Client: The target is an OmpR/PhoB-type domain-containing protein from Alteromonas.

Target sequence: MRTVAKTLMYEPETRRLVRSDGQYVSLSPACSRLLTSLIEAESKGVPRDELRSIVWGHRYVSDDAINHLVCRLRRKISALCEAQEWEIETLPCQGYRLLIKSPPQVGFLYKVIKQLNTLWHSRP

Starting nanobody: QLQLVESGGGLVQAGGSMRLSCAASGTVDLINMGWHRQAPGKQRELVAKIIFGTITYDDSVKGRFTISRDNTKNTVYLQMNSLKVEDTAVYYCAADTVENLGKTYWGQGTQVTVSS

Predicted starting complex, target first:
Amino acid sequence: MRTVAKTLMYEPETRRLVRSDGQYVSLSPACSRLLTSLIEAESKGVPRDELRSIVWGHRYVSDDAINHLVCRLRRKISALCEAQEWEIETLPCQGYRLLIKSPPQVGFLYKVIKQLNTLWHSRP
Amino acid sequence: QLQLVESGGGLVQAGGSMRLSCAASGTVDLINMGWHRQAPGKQRELVAKIIFGTITYDDSVKGRFTISRDNTKNTVYLQMNSLKVEDTAVYYCAADTVENLGKTYWGQGTQVTVSS
Repeated sequence: MRTVAKTLMYEPETRRLVRSDGQYVSLSPACSRLLTSLIEAESKGVPRDELRSIVWGHRYVSDDAINHLVCRLRRKISALCEAQEWEIETLPCQGYRLLIKSPPQVGFLYKVIKQLNTLWHSRP
Repeated sequence: QLQLVESGGGLVQAGGSMRLSCAASGTVDLINMGWHRQAPGKQRELVAKIIFGTITYDDSVKGRFTISRDNTKNTVYLQMNSLKVEDTAVYYCAADTVENLGKTYWGQGTQVTVSS
């Protein structure tokens, strides 16, 4: 019997990537800005020059610095889930995008989880 | 289809302790698990919940009740200490999945009766 993939959620306020069972990893501010941009872009992805501006505030950033940051974020994600759950896909000569393979496949999951937190205070 | 099975309820004297268990059947990931209760003639109210590892308690049970989750078994527990007569209620387990957001699954309930 295959184990059920656990759901991941990104908490921007604490810069944490959290698994449904409560395990988490903390992200550096740079990793946090990178992940946030990828979530907001959904399937469109984010061009490399745009990532430079978002993460470092300017476009004079080496390709090696971008590659290193993406590699660090990939490692943080893999510490919590199987490689197929959340994958940062390289878009050759363009940039990167985040693929979330488990339902739901949308970057709005954080907003939905926040609503669930408030709804559980309400009567059923 | 997800089913929640509560156990551990019964009769206890005021000041006593009791532990409730709720096991989820099925092969789905649970993002929320928690407990509600409904006293006679009252509306169902939240007791405690775990959402992605974050625990919240109703003020009336803080310091007396402890919720915990066994991640390996899809089971949630409610340890109830220093029980009061006003804790008498039917206790319901509740859970959500990502696939059915907004449509909470409920157990059948277990009666907890606290006698003075």

Consultant: Every structure and outcome here is a computed prediction, with no laboratory measurement behind it.

Client: The binder's Phe52, in CDR2, lies against target residues Thr7 to Met9, Val18 to Ser20, and Ile113. What does F52L do?

Consultant: This mutant is predicted to bind far worse than the start, which remains the incumbent. It has no reliable placement on the target. Leucine is hydrophobic too, but probably cannot fill the space between strands and helix as the flat ring does.

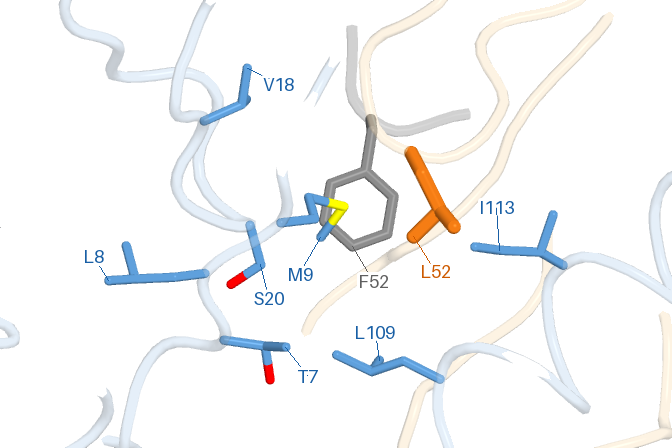
F52L near target Met9, Val18 and Ile113, with the old side chain gray, the new one orange and target residues blue. These views use one predicted model apiece and draw its polar contacts as dashes; the text follows the consensus of the predictions, so the two can differ.

Client: What about D29I with K49R? Asp29 touches target Lys6 and hydrogen-bonds to Thr7 and Ser20. Lys49 hydrogen-bonds to target Asn117 and rests on Trp120.

Consultant: Predicted affinity is much lower, and the binding geometry is uncertain. Isoleucine cannot make aspartate's side-chain hydrogen bonds, and arginine may be too bulky, but either replacement could be responsible.

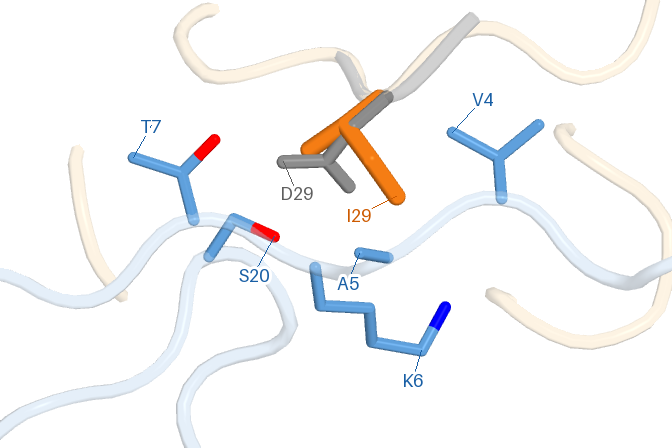
D29I laid onto the earlier design's pose, near target Lys6, Thr7 and Ser20.

Client: And N32A with T56S? Asn32 only grazes target Leu116 and Trp120, as Thr56 does Asn117 and His121.

Consultant: The pair comes out far ahead in the prediction and becomes the incumbent. Ala32 sits against target Trp120, while Ser56 makes no lasting contact. The binder's Ile31 and Asp96 gain target Leu116, and Phe52 gains Leu109, although Ile31 loses Thr7 and Leu46 loses Trp120. A small nonpolar residue at 32 may let the target helix settle closer, but the effects of the replacements cannot be separated.

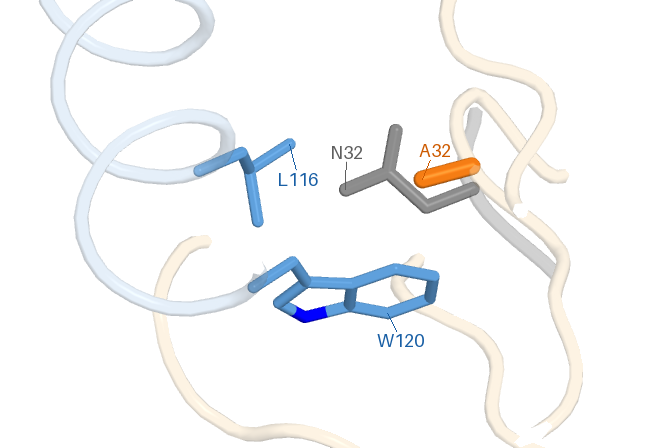
N32A beside target Leu116 and Trp120.

Client: Ile51 in this incumbent contacts target Leu116 and Asn117. How does I51L fare?

Consultant: It is less likely to bind, by the model. Leu51 merely brushes target Ile113, Leu116 and Asn117. The binder's His36 and Thr104 stop packing against Trp120, though Leu46 regains it. Isoleucine's branching near the backbone seems to fit this helix more snugly.

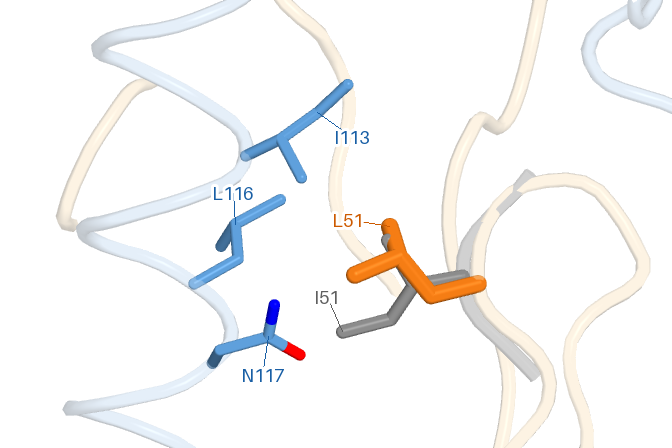
I51L beside target Ile113, Leu116 and Asn117.

Client: Ile31 touches target Ser20 and Leu116, and Met33 skims Trp120. What happens with I31F plus M33S?

Consultant: That mutant falls far behind in the prediction, with no dependable pose. The ring could crowd the interface, or serine could weaken the nanobody's own packing at 33. Neither cause is isolated.

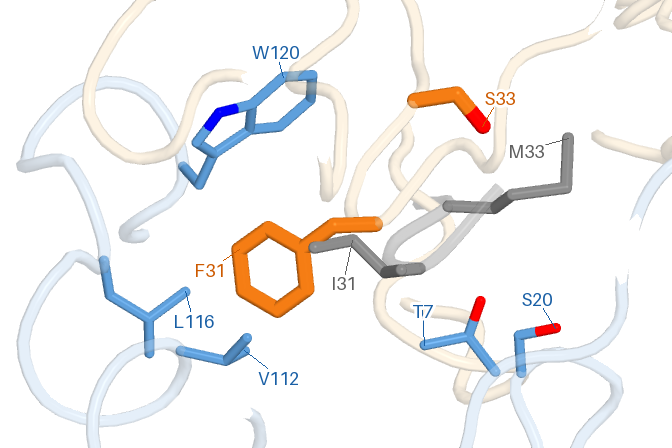
I31F and M33S with target Ser20, Leu116 and Trp120.

Client: How about F52N? The ring currently spans the target's strands and its helical Leu109 and Ile113.

Consultant: Binding is predicted to be far worse, and no convincing complex forms. A small polar amide is probably a poor match for this largely hydrophobic pocket.

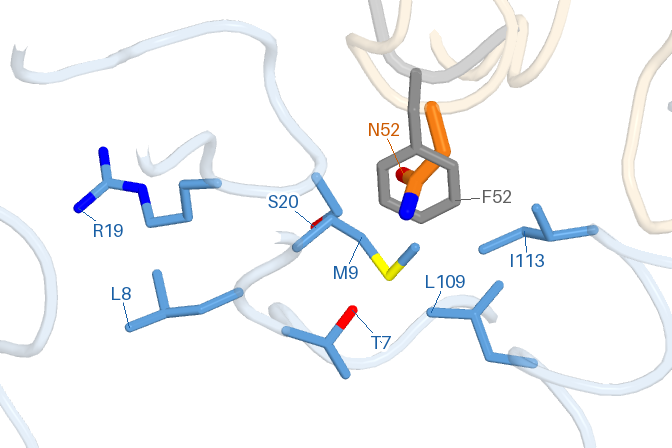
F52N among target Met9, Leu109 and Ile113.

Client: What does D29V do alone, given Asp29's hydrogen bonds to target Thr7 and Ser20?

Consultant: It lowers predicted affinity sharply and leaves the placement unresolved. Valine's side chain offers nothing to those hydroxyls or to Thr7's backbone, which suggests that the polar network matters.

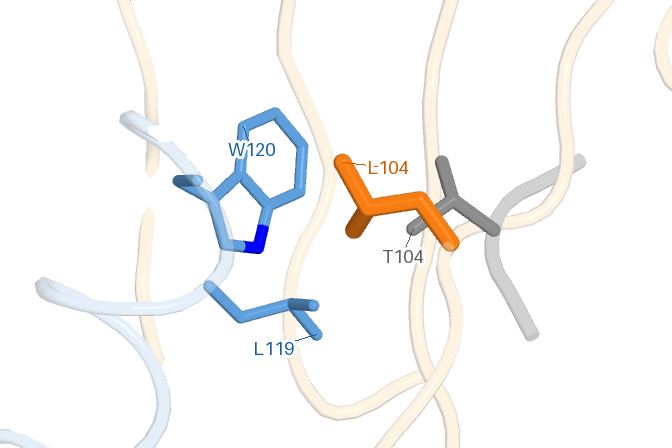
D29V near target Lys6, Thr7 and Ser20.

Client: Gly53 lightly touches target Ser20 and Gly22, while Thr104 packs against Trp120 and hydrogen-bonds to it. What of G53S with T104L?

Consultant: Together they come out behind in the prediction. Ser53 grazes target Val18 and Gly22, and Leu104 meets Leu119 and Trp120 without the hydrogen bond. The binder's His36 gains a bond to Trp120's backbone and Val98 reaches Thr7, but Phe52 loses Ile113. The cost might come from the missing hydroxyl at 104 or from losing glycine's flexibility.

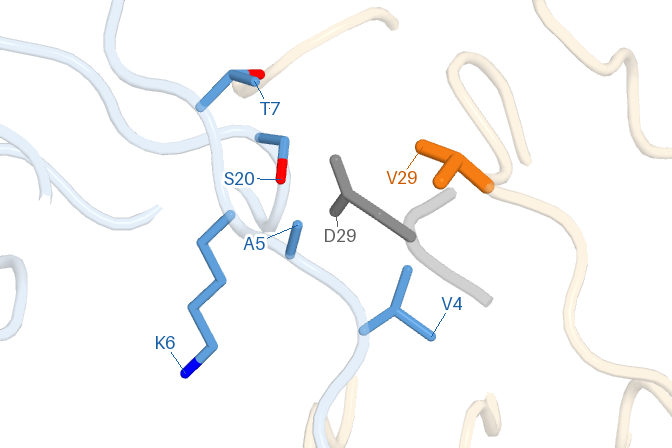
T104L beside target Leu119 and Trp120.

Client: And I31M, where isoleucine sits against target Ser20 and Leu116?

Consultant: This one is predicted to bind worse. Met31 makes only glancing contact with target Val112 and Leu116. Despite gains elsewhere, the binder's Phe52 loses Ile113 and Leu101 loses Val112. A longer, flexible chain probably seats less well here.

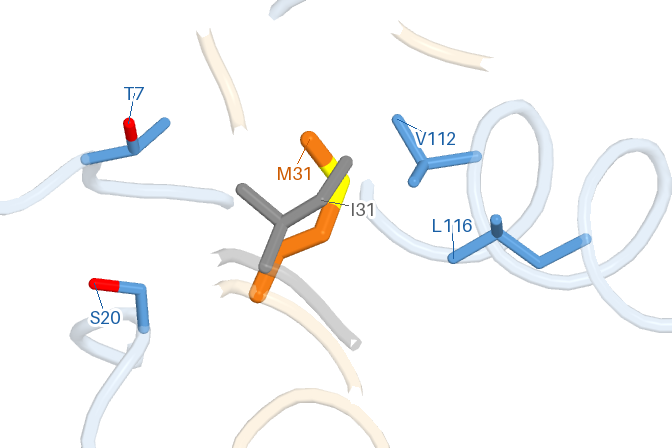
I31M near target Ser20, Val112 and Leu116.

Client: Leu101, in CDR3, touches target Val112. What does L101Y do?

Consultant: Predicted affinity is higher, so L101Y joins N32A and T56S in the incumbent. Tyr101 keeps target Val112 and adds Phe108 and Gln115. The larger ring apparently covers successive turns of the helix that leucine cannot span.

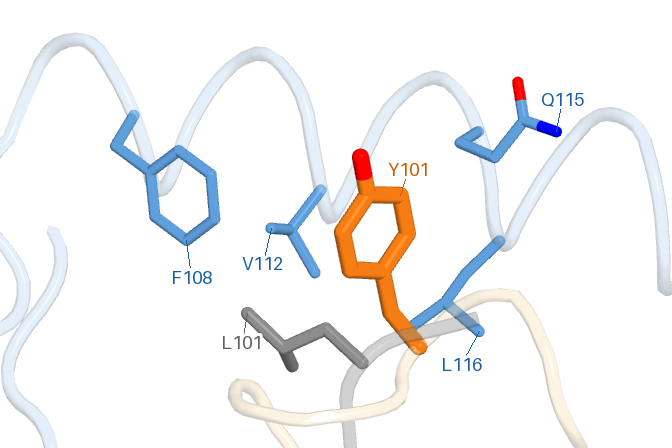
L101Y alongside target Phe108, Val112 and Gln115.

Client: Phe52 still occupies the pocket around target Met9, Val18 and Ile113. How does F52Y compare?

Consultant: By the model, it is much less likely to bind, and no trustworthy pose emerges. The only addition is a hydroxyl, so the pocket may lack either room or a polar partner for it.

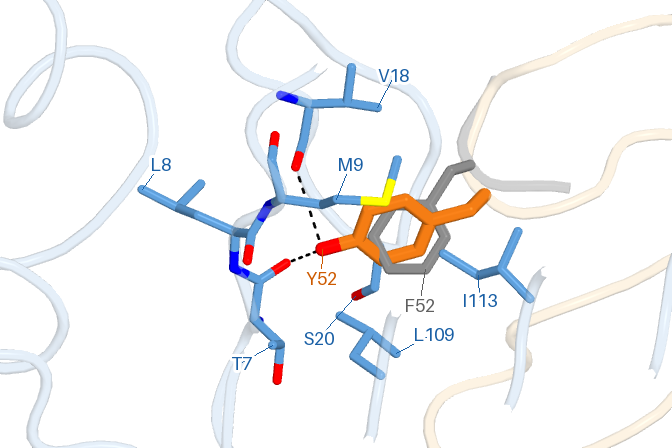
F52Y among target Met9, Val18 and Ile113.

Client: What about I51T, at the contact with target Leu116 and Asn117?

Consultant: The prediction puts it far behind, without a settled binding mode. Threonine branches as isoleucine does but is smaller and polar. Taken with I51L, this suggests that both shape and hydrophobic bulk count.

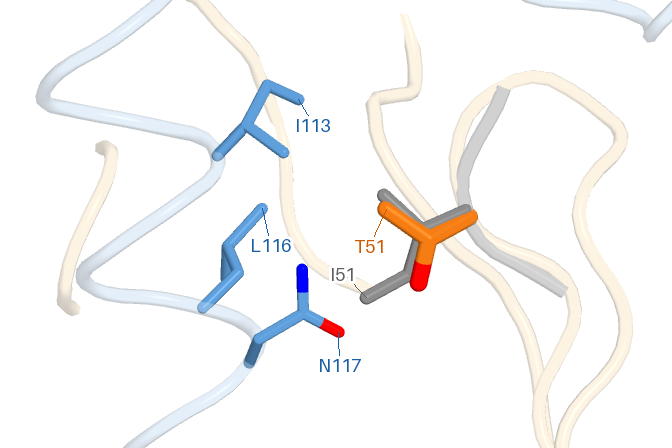
I51T laid onto the earlier design's pose, near target Ile113, Leu116 and Asn117.

Client: Ala32 rests on target Trp120. What happens with A32L?

Consultant: Predicted affinity is lower. Leu32 touches target Leu116 as well as Trp120, and the binder's Asp96 and Tyr101 gain hydrogen bonds to Trp120 and Gln115, respectively. However, Phe52 loses target Leu8, and the binder's Asn71 loses its bond to the backbone of target Asp21. The extra bulk may nudge the nanobody away from the strands.

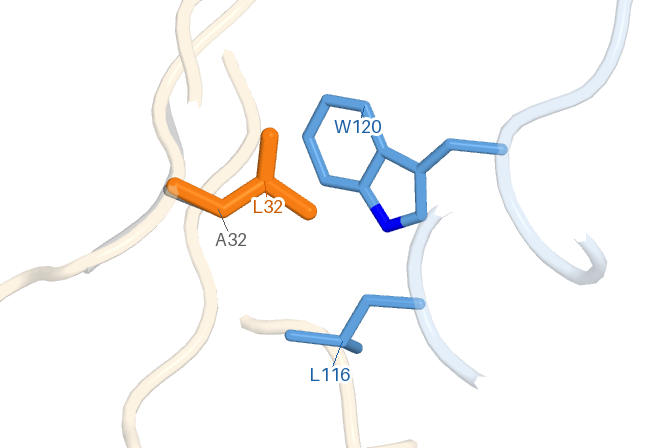
A32L beside target Leu116 and Trp120.

Client: And I31V, again at the contact with target Ser20 and Leu116?

Consultant: It is predicted to bind worse than the incumbent. Val31 keeps target Ser20 but loses Leu116. With one carbon fewer, it seems too short to bridge them.

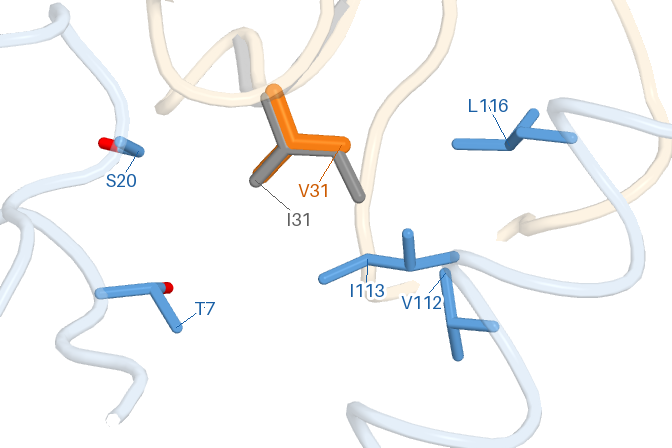
I31V near target Ser20 and Leu116.

Client: Lys49 now hydrogen-bonds to target Asn117 and the backbone of Trp120, and also lies against that tryptophan. What does K49N do?

Consultant: Predicted affinity drops steeply. Asn49 still touches target Trp120 but makes neither hydrogen bond. The binder's Asp96 gains contact with Trp120, while Thr104 and Asn71 lose their bonds to the target and Val98 loses Phe108. Asparagine probably lacks the reach that lysine supplies.

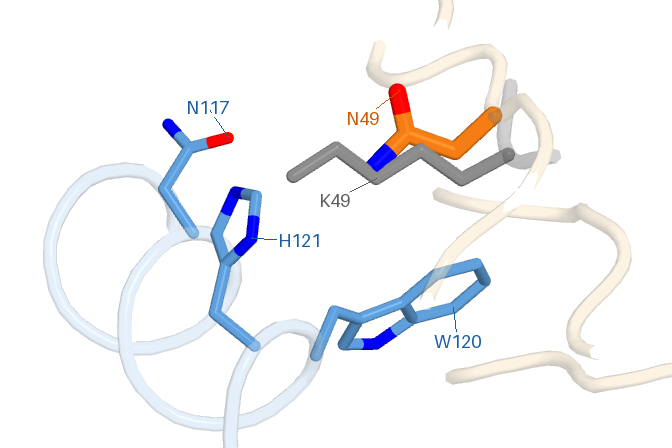
K49N near target Asn117, Trp120 and His121.

Client: How about I51L with V98F? Ile51 meets target Leu116 and Asn117, and Val98 meets Pro104 and Phe108.

Consultant: The model makes this mutant far less likely to bind and cannot place it reliably. I51L alone costs less on the preceding incumbent, so V98F probably adds to the penalty, perhaps through crowding.

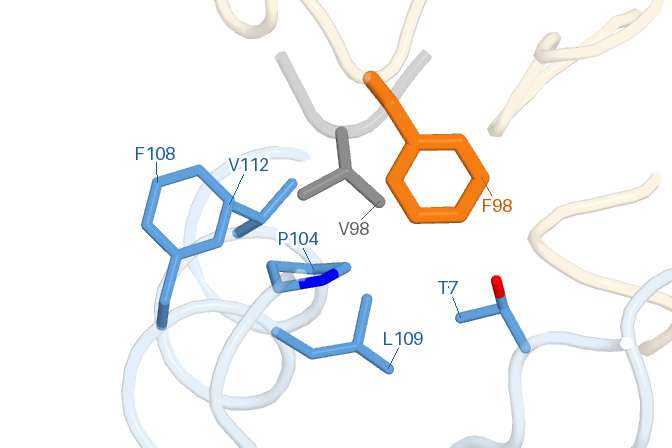
V98F near target Pro104, Phe108 and Leu109.

Client: And D29N with Y101L? Asp29 bonds to target Thr7 and Ser20, while Tyr101 covers Phe108, Val112 and Gln115.

Consultant: The pair is predicted to bind far worse, with no well-defined pose. Restoring leucine presumably gives up tyrosine's wider contact. That difference alone is more modest, however, which hints that even a similarly shaped amide cannot stand in for the charged Asp29.

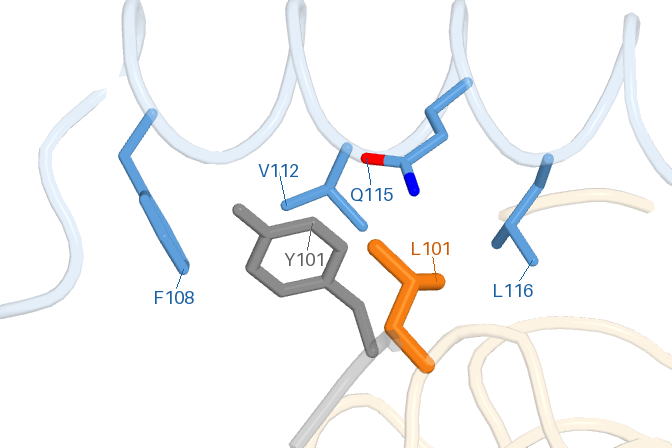
Y101L alongside target Phe108, Val112 and Gln115.

Client: Which design ranks highest overall?

Consultant: The one carrying N32A, T56S and L101Y. It is predicted to bind far better than the start, with moderate confidence in its interface.

Its sequence: QLQLVESGGGLVQAGGSMRLSCAASGTVDLIAMGWHRQAPGKQRELVAKIIFGTISYDDSVKGRFTISRDNTKNTVYLQMNSLKVEDTAVYYCAADTVENYGKTYWGQGTQVTVSS

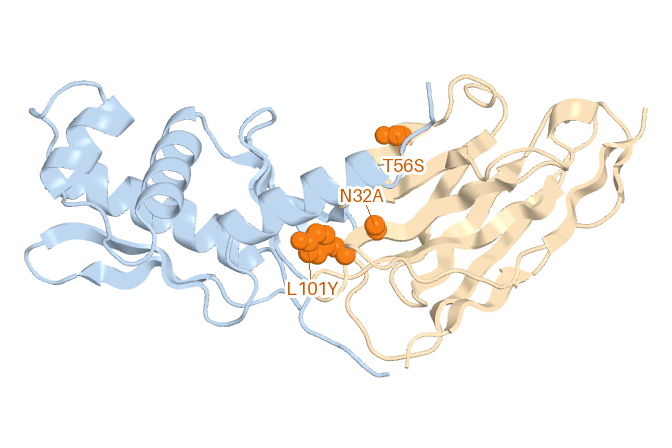
The whole final complex, with the target pale blue, the binder pale orange and the side chains changed by N32A, T56S and L101Y as orange spheres.

Client: So what does this target want from a binder?

Consultant: The predictions favor a nanobody that holds both the target's N-terminal strands and its C-terminal helix. The binder's Phe52 sits between them and needs a plain aromatic ring. Asp29 supplies a carboxylate for target Thr7 and Ser20, and Lys49 a long hydrogen-bond donor for target Asn117 and Trp120.

Along the helix, they favor isoleucine at binder positions 31 and 51, against target Leu116, and tyrosine at 101, across target Phe108, Val112 and Gln115. Beside target Trp120, the preferred design has a small Ala32 and a hydrogen-bonding Thr104, though alanine's advantage over asparagine and threonine's over leucine are seen only in paired replacements.

They argue against leucine, asparagine or tyrosine at binder position 52, nonpolar residues at 29, a short amide at 49, reshaping either isoleucine, and extra bulk at 32 or probably 98. Even chemically similar replacements can lower predicted affinity here, so shape and reach need to match as well as polarity.